# Designing an antibody Fv against a bacterial arginyl-tRNA synthetase

A lysine two residues from the end of the target chain is the landmark of this site: its long, positively charged side chain lies among the antibody's light-chain loops. The target is arginyl-tRNA synthetase from a Flavobacteriaceae bacterium, possibly just one domain of it.

Target sequence: MLRNVSYKNEKQELEINELVGKPFGLFKRIKEGGVGSGKLLITKADKDIENLLILDHNLNYCNIEMRPNGIIVYFRVLLETYAIIIPYYKLVIFKVDAQEYTLNIDQKFVKIKVKGKGNHGFFRRIMEQKAIDYDKYKIN

Starting Fv: VH: EVQLQQSGAELVRPGASVKLSCTASGFSFTFDVIHWVKQRPEQGLEWIGRIFPEIGRTRYAPKFQDKATITADTSSNTAYLQLSSLTSEDTAVYYCTRGDLNLDNTKEYWGQGTTLTVSS VL: DIQMTQTTSSLSASLGDRVTISCRASQDISNKLNWYQQKPDGTVKLLIYYTNKLQSGVPSRFSGSGSGTDYSLTISNLEQEDIATYFCQQNRLYPFTFGGGTKLEIK

A model of the two together, with the target as the first chain:
Amino acid sequence: MLRNVSYKNEKQELEINELVGKPFGLFKRIKEGGVGSGKLLITKADKDIENLLILDHNLNYCNIEMRPNGIIVYFRVLLETYAIIIPYYKLVIFKVDAQEYTLNIDQKFVKIKVKGKGNHGFFRRIMEQKAIDYDKYKIN
Amino acid sequence: EVQLQQSGAELVRPGASVKLSCTASGFSFTFDVIHWVKQRPEQGLEWIGRIFPEIGRTRYAPKFQDKATITADTSSNTAYLQLSSLTSEDTAVYYCTRGDLNLDNTKEYWGQGTTLTVSS
Amino acid sequence: DIQMTQTTSSLSASLGDRVTISCRASQDISNKLNWYQQKPDGTVKLLIYYTNKLQSGVPSRFSGSGSGTDYSLTISNLEQEDIATYFCQQNRLYPFTFGGGTKLEIK
């Protein structure tokens, strides 16, 4: 789900929370690693995301927030902030080489260049949450 | 081309242990889910368990909890199935598979199978 | 554990025929039902996932249907390459379980 999140919107915030869960509590955020990535570079994406990205001549940076039931990818286009809201059950992560990840959402994708052990560690923690979420629906 | 290549046939004695391997080519399975399945001629297919290779998180069918150990080495793109305290009931073909989710971009693949024979 | 039953262990049919293979679950599996084909050489591949969705590269003569506890695989216009054993499998709940298989032979 792609949304313009530049301004606070109570209805949109509830929609996002319904899809990926509420933000983690303060204790979880203080726990080792936190719940947000550092700055990451978008290198390629599907058409609708690419059409937004080409409007901005600056480098296409993003940040990822981890939620209990999914992730949110934030990126800027000029003065506006967009979010890709991705539940874990729709998320597939590919590591094509040492520094590049592909996030697949159903039939859409975003390629992200990742630098630093902290950011690579963040992706492992996303996989841990995805695995917990995966098991949640298969245990009676 | 994406493939899962399994190790060759094994002939082992009762009471021993064996470690079977499954190597991915044409992709990195680091963020995938890898399953192991047992097949005996008269008893069909049995799901043994699965691993998330990047994080090492495993889950086993209760029947295999004390029999099987699933591991992965992401640097070699290889998953392993270790079977302990072998008996004749462990004589089977063992398959590794990738993926079982309804994700459009993840195609499920099966290895060619590894025949294990437990004989004295 | 959810038991998967394929009451028909073998079928014989002619080229060009339409064949239906049944699978029953011991409880509701909410359409989380897959169909696998195993060729005589042991090669296994996924045909259908989530009851009726064709895996990439699978011919359109394969189709799936069902809900709740009752599911079926239909093969229309049978071809020689369809000689195989067909297994259903549920992935609703751990442990994932398979049907006993239905061996398809062509007359």

Nothing here is measured: the structures are predicted, and every verdict on binding is computed from them. Numbering is sequential along each chain. Antibody residues are marked VH or VL, and unmarked residues belong to the target.

At the start, VL CDR3 gathers around that lysine, Lys138, while VH CDR2 lies along the helical stretch from Arg124 to Asp135. Each trial edits the incumbent, meaning the best design so far, and is compared with it.

## Trial 1

The edits are tryptophan in place of VH Phe31, isoleucine in place of VH Leu103 and asparagine in place of VL Tyr94. VH Phe31 packs against Ile93, Lys95, Tyr101, Phe123 and Met127, while VH Leu103 has no lasting contact. VL Tyr94 rests against Asp135 and Lys138, hydrogen bonding to the former and, backbone to backbone, to the latter.

The combination is predicted to diminish binding sharply. No reliable pose emerges. Two well-connected aromatics change at once, so either could be responsible.

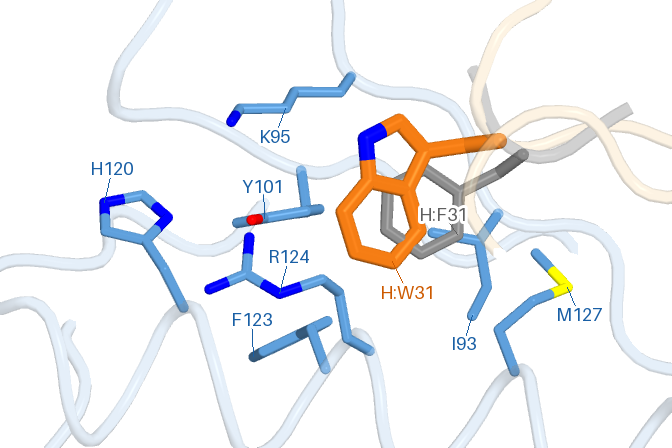
Tryptophan in place of VH Phe31 near Ile93, Phe123 and Met127, with the old side chain gray, the new one orange and target residues blue. Each close-up shows one of several predicted models, with close polar atoms joined by dashes; the description keeps to bonds found in a majority of the models.

## Trial 2

This trial puts asparagine in place of VH Phe31, lysine in place of VH Arg98 and valine in place of VL Tyr94. The aromatics have the contacts just described, and VH Arg98 only grazes Phe94.

Affinity is expected to be greatly reduced, and the Fv cannot be placed with confidence. Removing both rings plausibly costs much of the packing, though no edit is isolated.

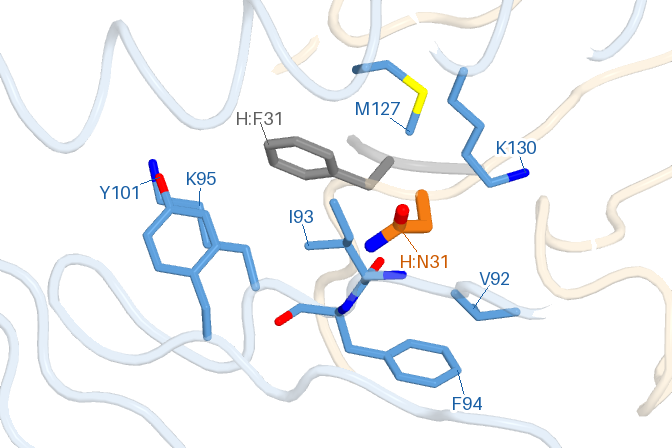
Asparagine in place of VH Phe31, with Ile93, Tyr101 and Met127.

## Trial 3

Here we have tyrosine in place of VH Leu103, histidine in place of VL Gln55 and lysine in place of VL Arg92. The first two old residues make no consistent contact, and VL Arg92 brushes Tyr137 and Lys138.

The set is predicted to boost binding and becomes the incumbent. VH Tyr103 packs against Tyr89, and VH Glu54 gains a backbone hydrogen bond with Arg124. The VL contacts are unchanged. The ring's extra reach is a reasonable explanation, but the three edits share the credit.

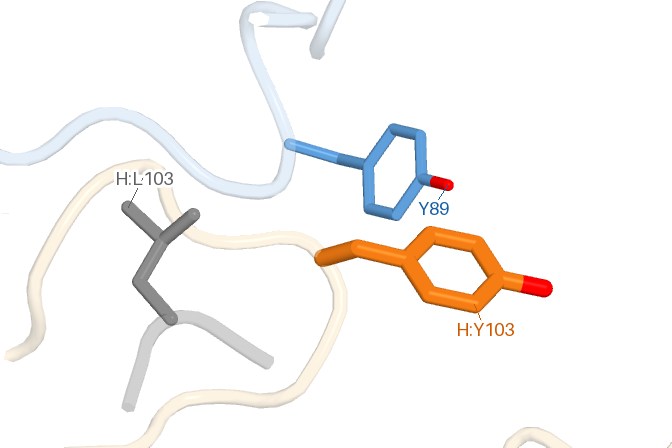
Tyrosine in place of VH Leu103, with Tyr89.

## Trial 4

The single edit is arginine in place of VH Lys107, a CDR3 residue that skims Phe94.

It is expected to enhance affinity and is carried forward. The arginine has no persistent target contact, but the pose shifts. VH Thr30 now meets Phe94, and VH Leu101 meets Ala131. VH Phe31 trades Lys95 and Tyr101 for Lys130, while VH Phe52 leaves Met127. The benefit is probably indirect, perhaps through the shape of the loop.

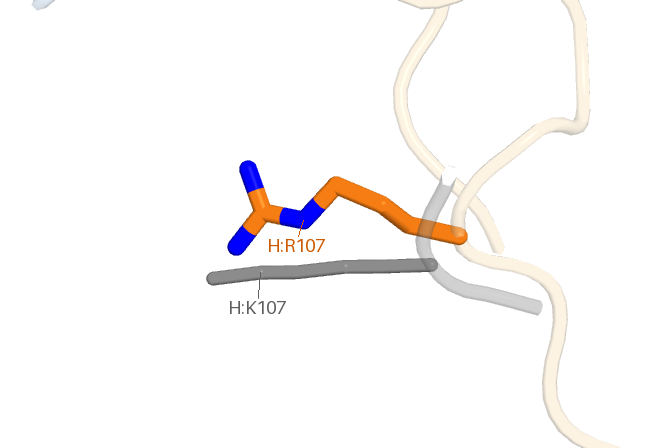
Arginine in place of VH Lys107, with no target residue close enough to draw.

## Trial 5

Next is leucine in place of VL Phe96, whose CDR3 ring packs against Lys138.

The edit is predicted to be harmful, so it is dropped. Leucine hardly reaches Lys138 and the pose moves. VH Tyr103 regains Tyr89, but losses include the hydrogen bond from VH Asn102 to the Ile93 backbone. A flat ring may support the lysine's hydrocarbon stem better than a branched side chain does.

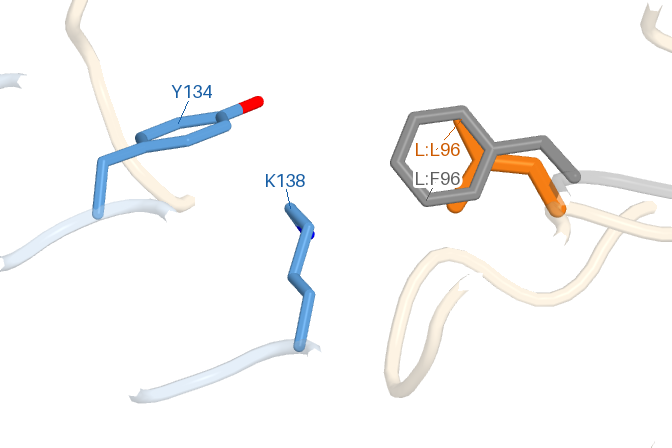
Leucine in place of VL Phe96, with Tyr134 and Lys138.

## Trial 6

Tyrosine in place of VL Phe96 adds a hydroxyl to the ring that lies against Lys138.

This is expected to reduce affinity, and the incumbent stays. Tyrosine keeps the packing and adds a hydrogen bond to Tyr134, so the contacts do not explain the loss. Burying the hydroxyl may cost more than the bond repays.

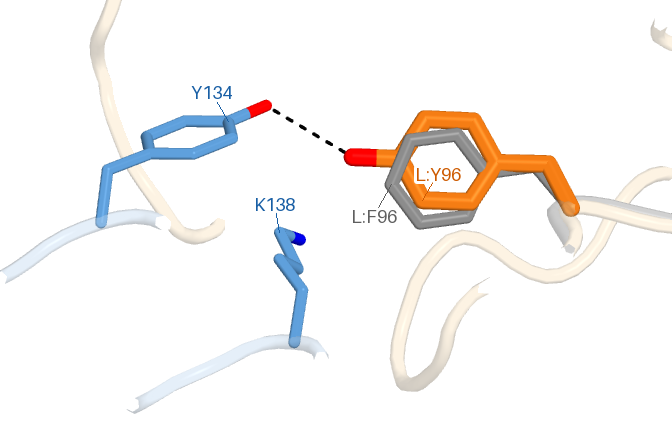
Tyrosine in place of VL Phe96, with Tyr134 and Lys138.

## Trial 7

Aspartate in place of VL Phe96 swaps the ring beside Lys138 for a negative charge.

The swap is predicted to diminish binding and is not kept. A salt bridge with Lys138 does form, but contacts across the VH loops reshuffle, with VH Leu101 losing Ala131 and VH Asn102 losing Val92. Taken together, the three replacements suggest that this position prefers a wholly nonpolar ring.

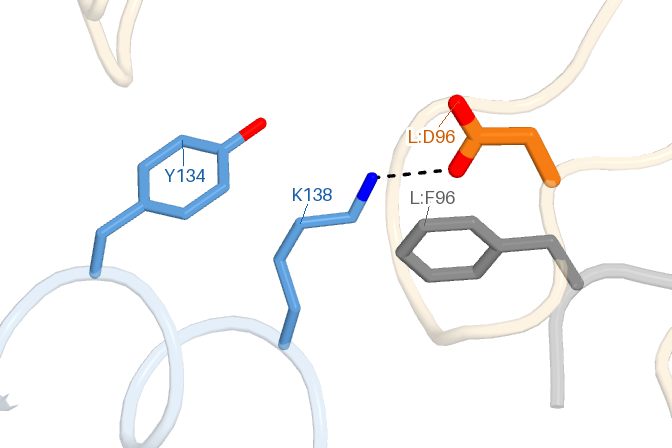
Aspartate in place of VL Phe96, with Tyr134 and Lys138.

## Trial 8

The edit is histidine in place of VL Asn91, which makes a backbone hydrogen bond with Lys138.

It is predicted to be harmless, with no clear gain, so the incumbent remains. Histidine keeps the same bond, probably because a main-chain interaction depends little on which side chain is attached.

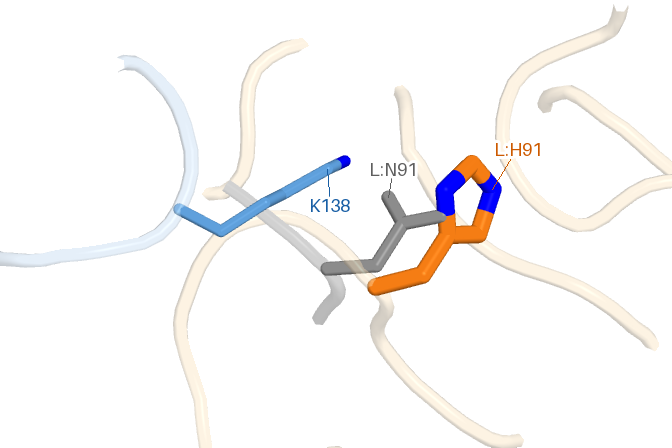
Histidine in place of VL Asn91, with Lys138.

## Trial 9

Now comes histidine in place of VH Arg59, a CDR2 residue lying against Ile139.

This one edit is expected to reduce affinity severely and is discarded. The model finds no dependable binding pose. Arginine's long stem may be needed to reach Ile139, and its charge may help near Asp135.

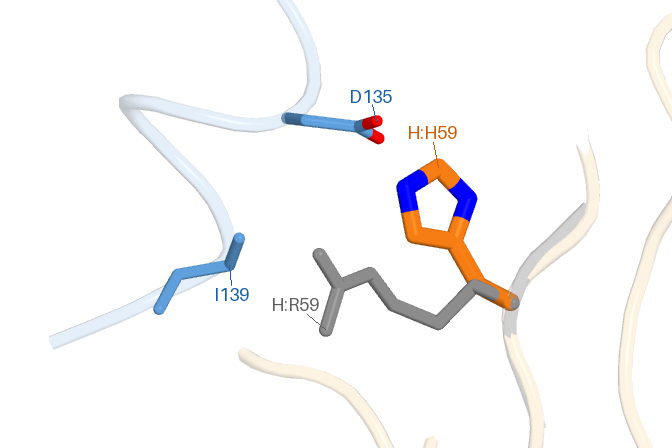
Histidine in place of VH Arg59, with Asp135 and Ile139.

## Trial 10

This trial combines aspartate in place of VH Thr30, asparagine in place of VH Asp104 and threonine in place of VL Asn91. VH Thr30 packs against Phe94. VH Asp104 hydrogen bonds to Tyr134 and forms a salt bridge with Lys138, and VL Asn91 has its backbone bond with that lysine.

Together they are predicted to be very harmful, leaving the pose uncertain and the incumbent in place. Putting a charge beside Phe94 and removing one beside Lys138 are both plausible causes.

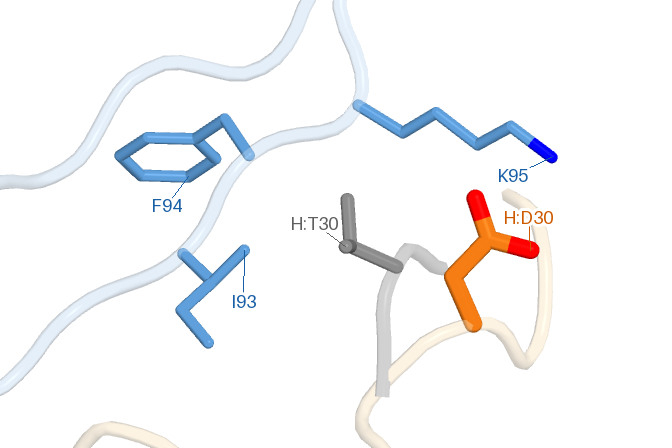
Aspartate in place of VH Thr30, with Ile93, Phe94 and Lys95.

## Trial 11

The edit is phenylalanine in place of VH Asn102, which sits against a target strand, touching Val92 and hydrogen bonding to the Ile93 backbone.

Binding is predicted to diminish drastically, and the edit is set aside. No convincing complex is modelled. A bulky ring cannot supply the amide's hydrogen bonding and may also crowd the strand.

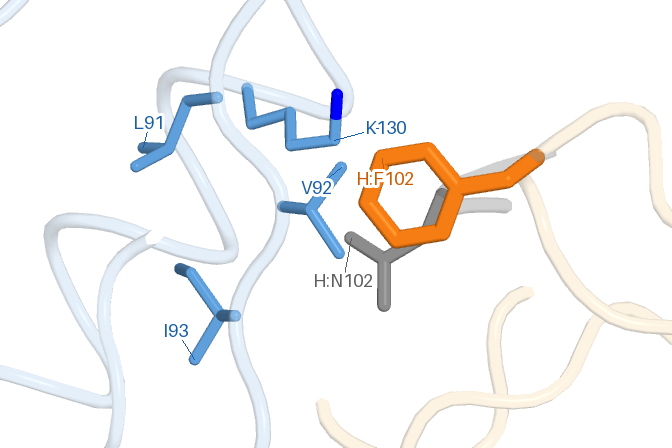
Phenylalanine in place of VH Asn102, with Val92 and Ile93.

## Trial 12

The edits are glutamate in place of VH Arg59, tryptophan in place of VH Tyr103 and phenylalanine in place of VL Tyr94. The old residues contact Ile139, Val92, and Asp135 with Lys138, respectively.

The trio is expected to reduce affinity greatly and is rejected. Its pose is unresolved. Given trial 9, losing the arginine could be enough, although VL position 94 also loses the hydroxyl that presumably bonds to Asp135.

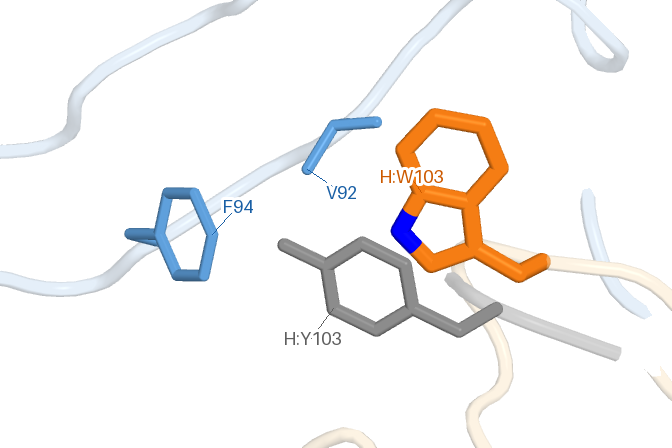
Tryptophan in place of VH Tyr103, with Val92 and Phe94.

## Trial 13

Here the edit is proline in place of VH Ser28, a CDR1 residue with no regular target contact.

Proline is predicted to be helpful, and this design takes over as incumbent. It makes no lasting contact either, so the interface offers no direct explanation. It may stiffen the loop that presents VH Thr30 and VH Phe31.

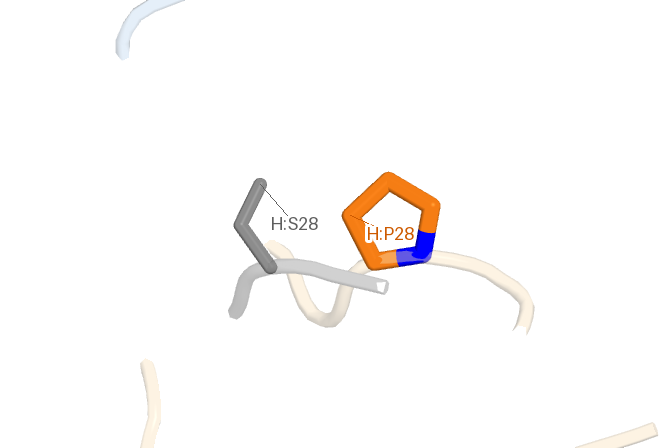
Proline in place of VH Ser28, with no target residue close enough to draw.

## Trial 14

Glutamine in place of VH Asn102 lengthens by one carbon the side chain that touches Val92 and bonds to the Ile93 backbone.

The change is predicted to be highly harmful and is not adopted. Glutamine loses the hydrogen bond and only grazes Val92 and Tyr134. VH Leu101 also loses Ala131, and VH Tyr103 loses Val92. Along with trial 11, this suggests a spot that needs a short amide at just the right distance.

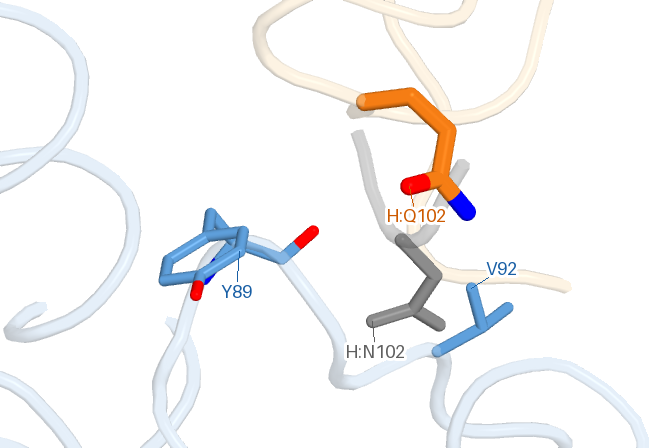
Glutamine in place of VH Asn102, with Tyr89 and Val92.

## Trial 15

This trial puts phenylalanine in place of VH Leu101, lysine in place of VH Tyr103 and tyrosine in place of VL Lys92. VH Leu101 nestles against Lys130, Ala131 and Tyr134, VH Tyr103 touches Val92, and VL Lys92 brushes Tyr137 and Lys138.

The combination is expected to reduce affinity, so the incumbent stands. VH Phe101 retains only Lys130, VH Lys103 makes no firm contact, and VL Tyr92 remains peripheral. VH Asp104 and VH Asn105 pick up contacts, apparently too little to offset the lost packing.

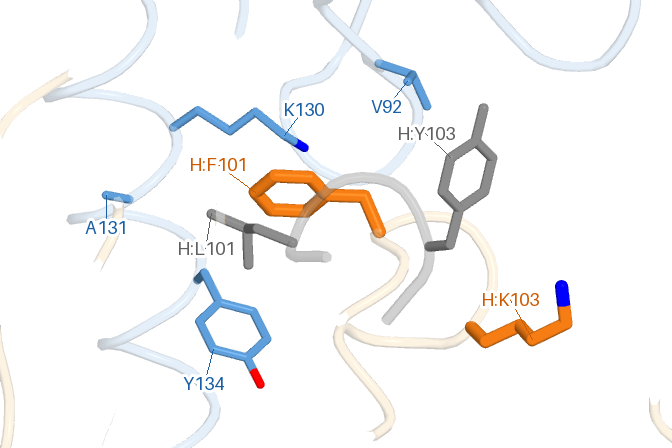
Phenylalanine in place of VH Leu101 and lysine in place of VH Tyr103, with Val92, Lys130, Ala131 and Tyr134.

## The best design and what the target favors

The best design comes from trial 13. It carries VH Pro28, VH Tyr103, VH Arg107, VL His55 and VL Lys92. It is predicted to bind far better than the starting Fv, with a confidently modelled interface.

Final Fv: VH: EVQLQQSGAELVRPGASVKLSCTASGFPFTFDVIHWVKQRPEQGLEWIGRIFPEIGRTRYAPKFQDKATITADTSSNTAYLQLSSLTSEDTAVYYCTRGDLNYDNTREYWGQGTTLTVSS VL: DIQMTQTTSSLSASLGDRVTISCRASQDISNKLNWYQQKPDGTVKLLIYYTNKLHSGVPSRFSGSGSGTDYSLTISNLEQEDIATYFCQQNKLYPFTFGGGTKLEIK

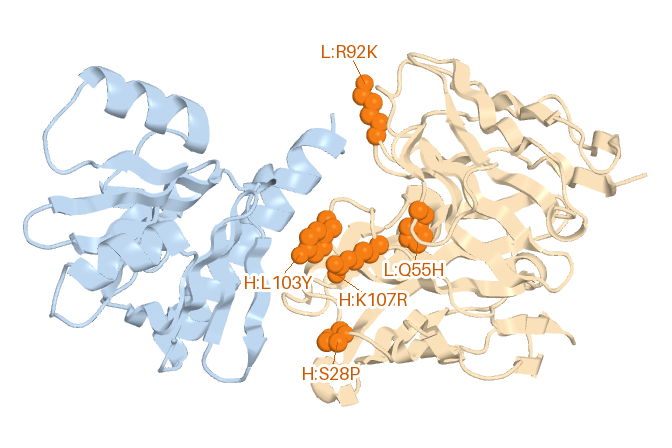
The final complex, with the target pale blue, the Fv pale orange and side chains that differ from the start as orange spheres.

Around Lys138, the predictions favor a nonpolar ring at VL Phe96 and backbone hydrogen bonds from VL positions 91 and 94, with either asparagine or histidine at 91. VL Tyr94 also bonds to Asp135 and seems worth keeping, though it is never changed alone. Beside Ile139, they favor the long side chain of VH Arg59.

Along the helix, the best model uses hydrophobic side chains at VH Phe31, VH Phe52, VH Ile55 and VH Leu101 to cover the surface from Met127 to Tyr134. VH Arg50 and VH Arg57 pair with Asp135, and the latter also with Glu128. At the strand, the predictions favor the short amide of VH Asn102, with VH Thr30 and VH Tyr103 packing nearby.

They argue against enlarging VH Asn102, replacing VH Arg59, or trading VL Phe96 for a smaller or more polar residue, even one that adds a hydrogen bond or salt bridge. The predicted gains come from editing positions with little or no initial contact while leaving the central contact residues in place.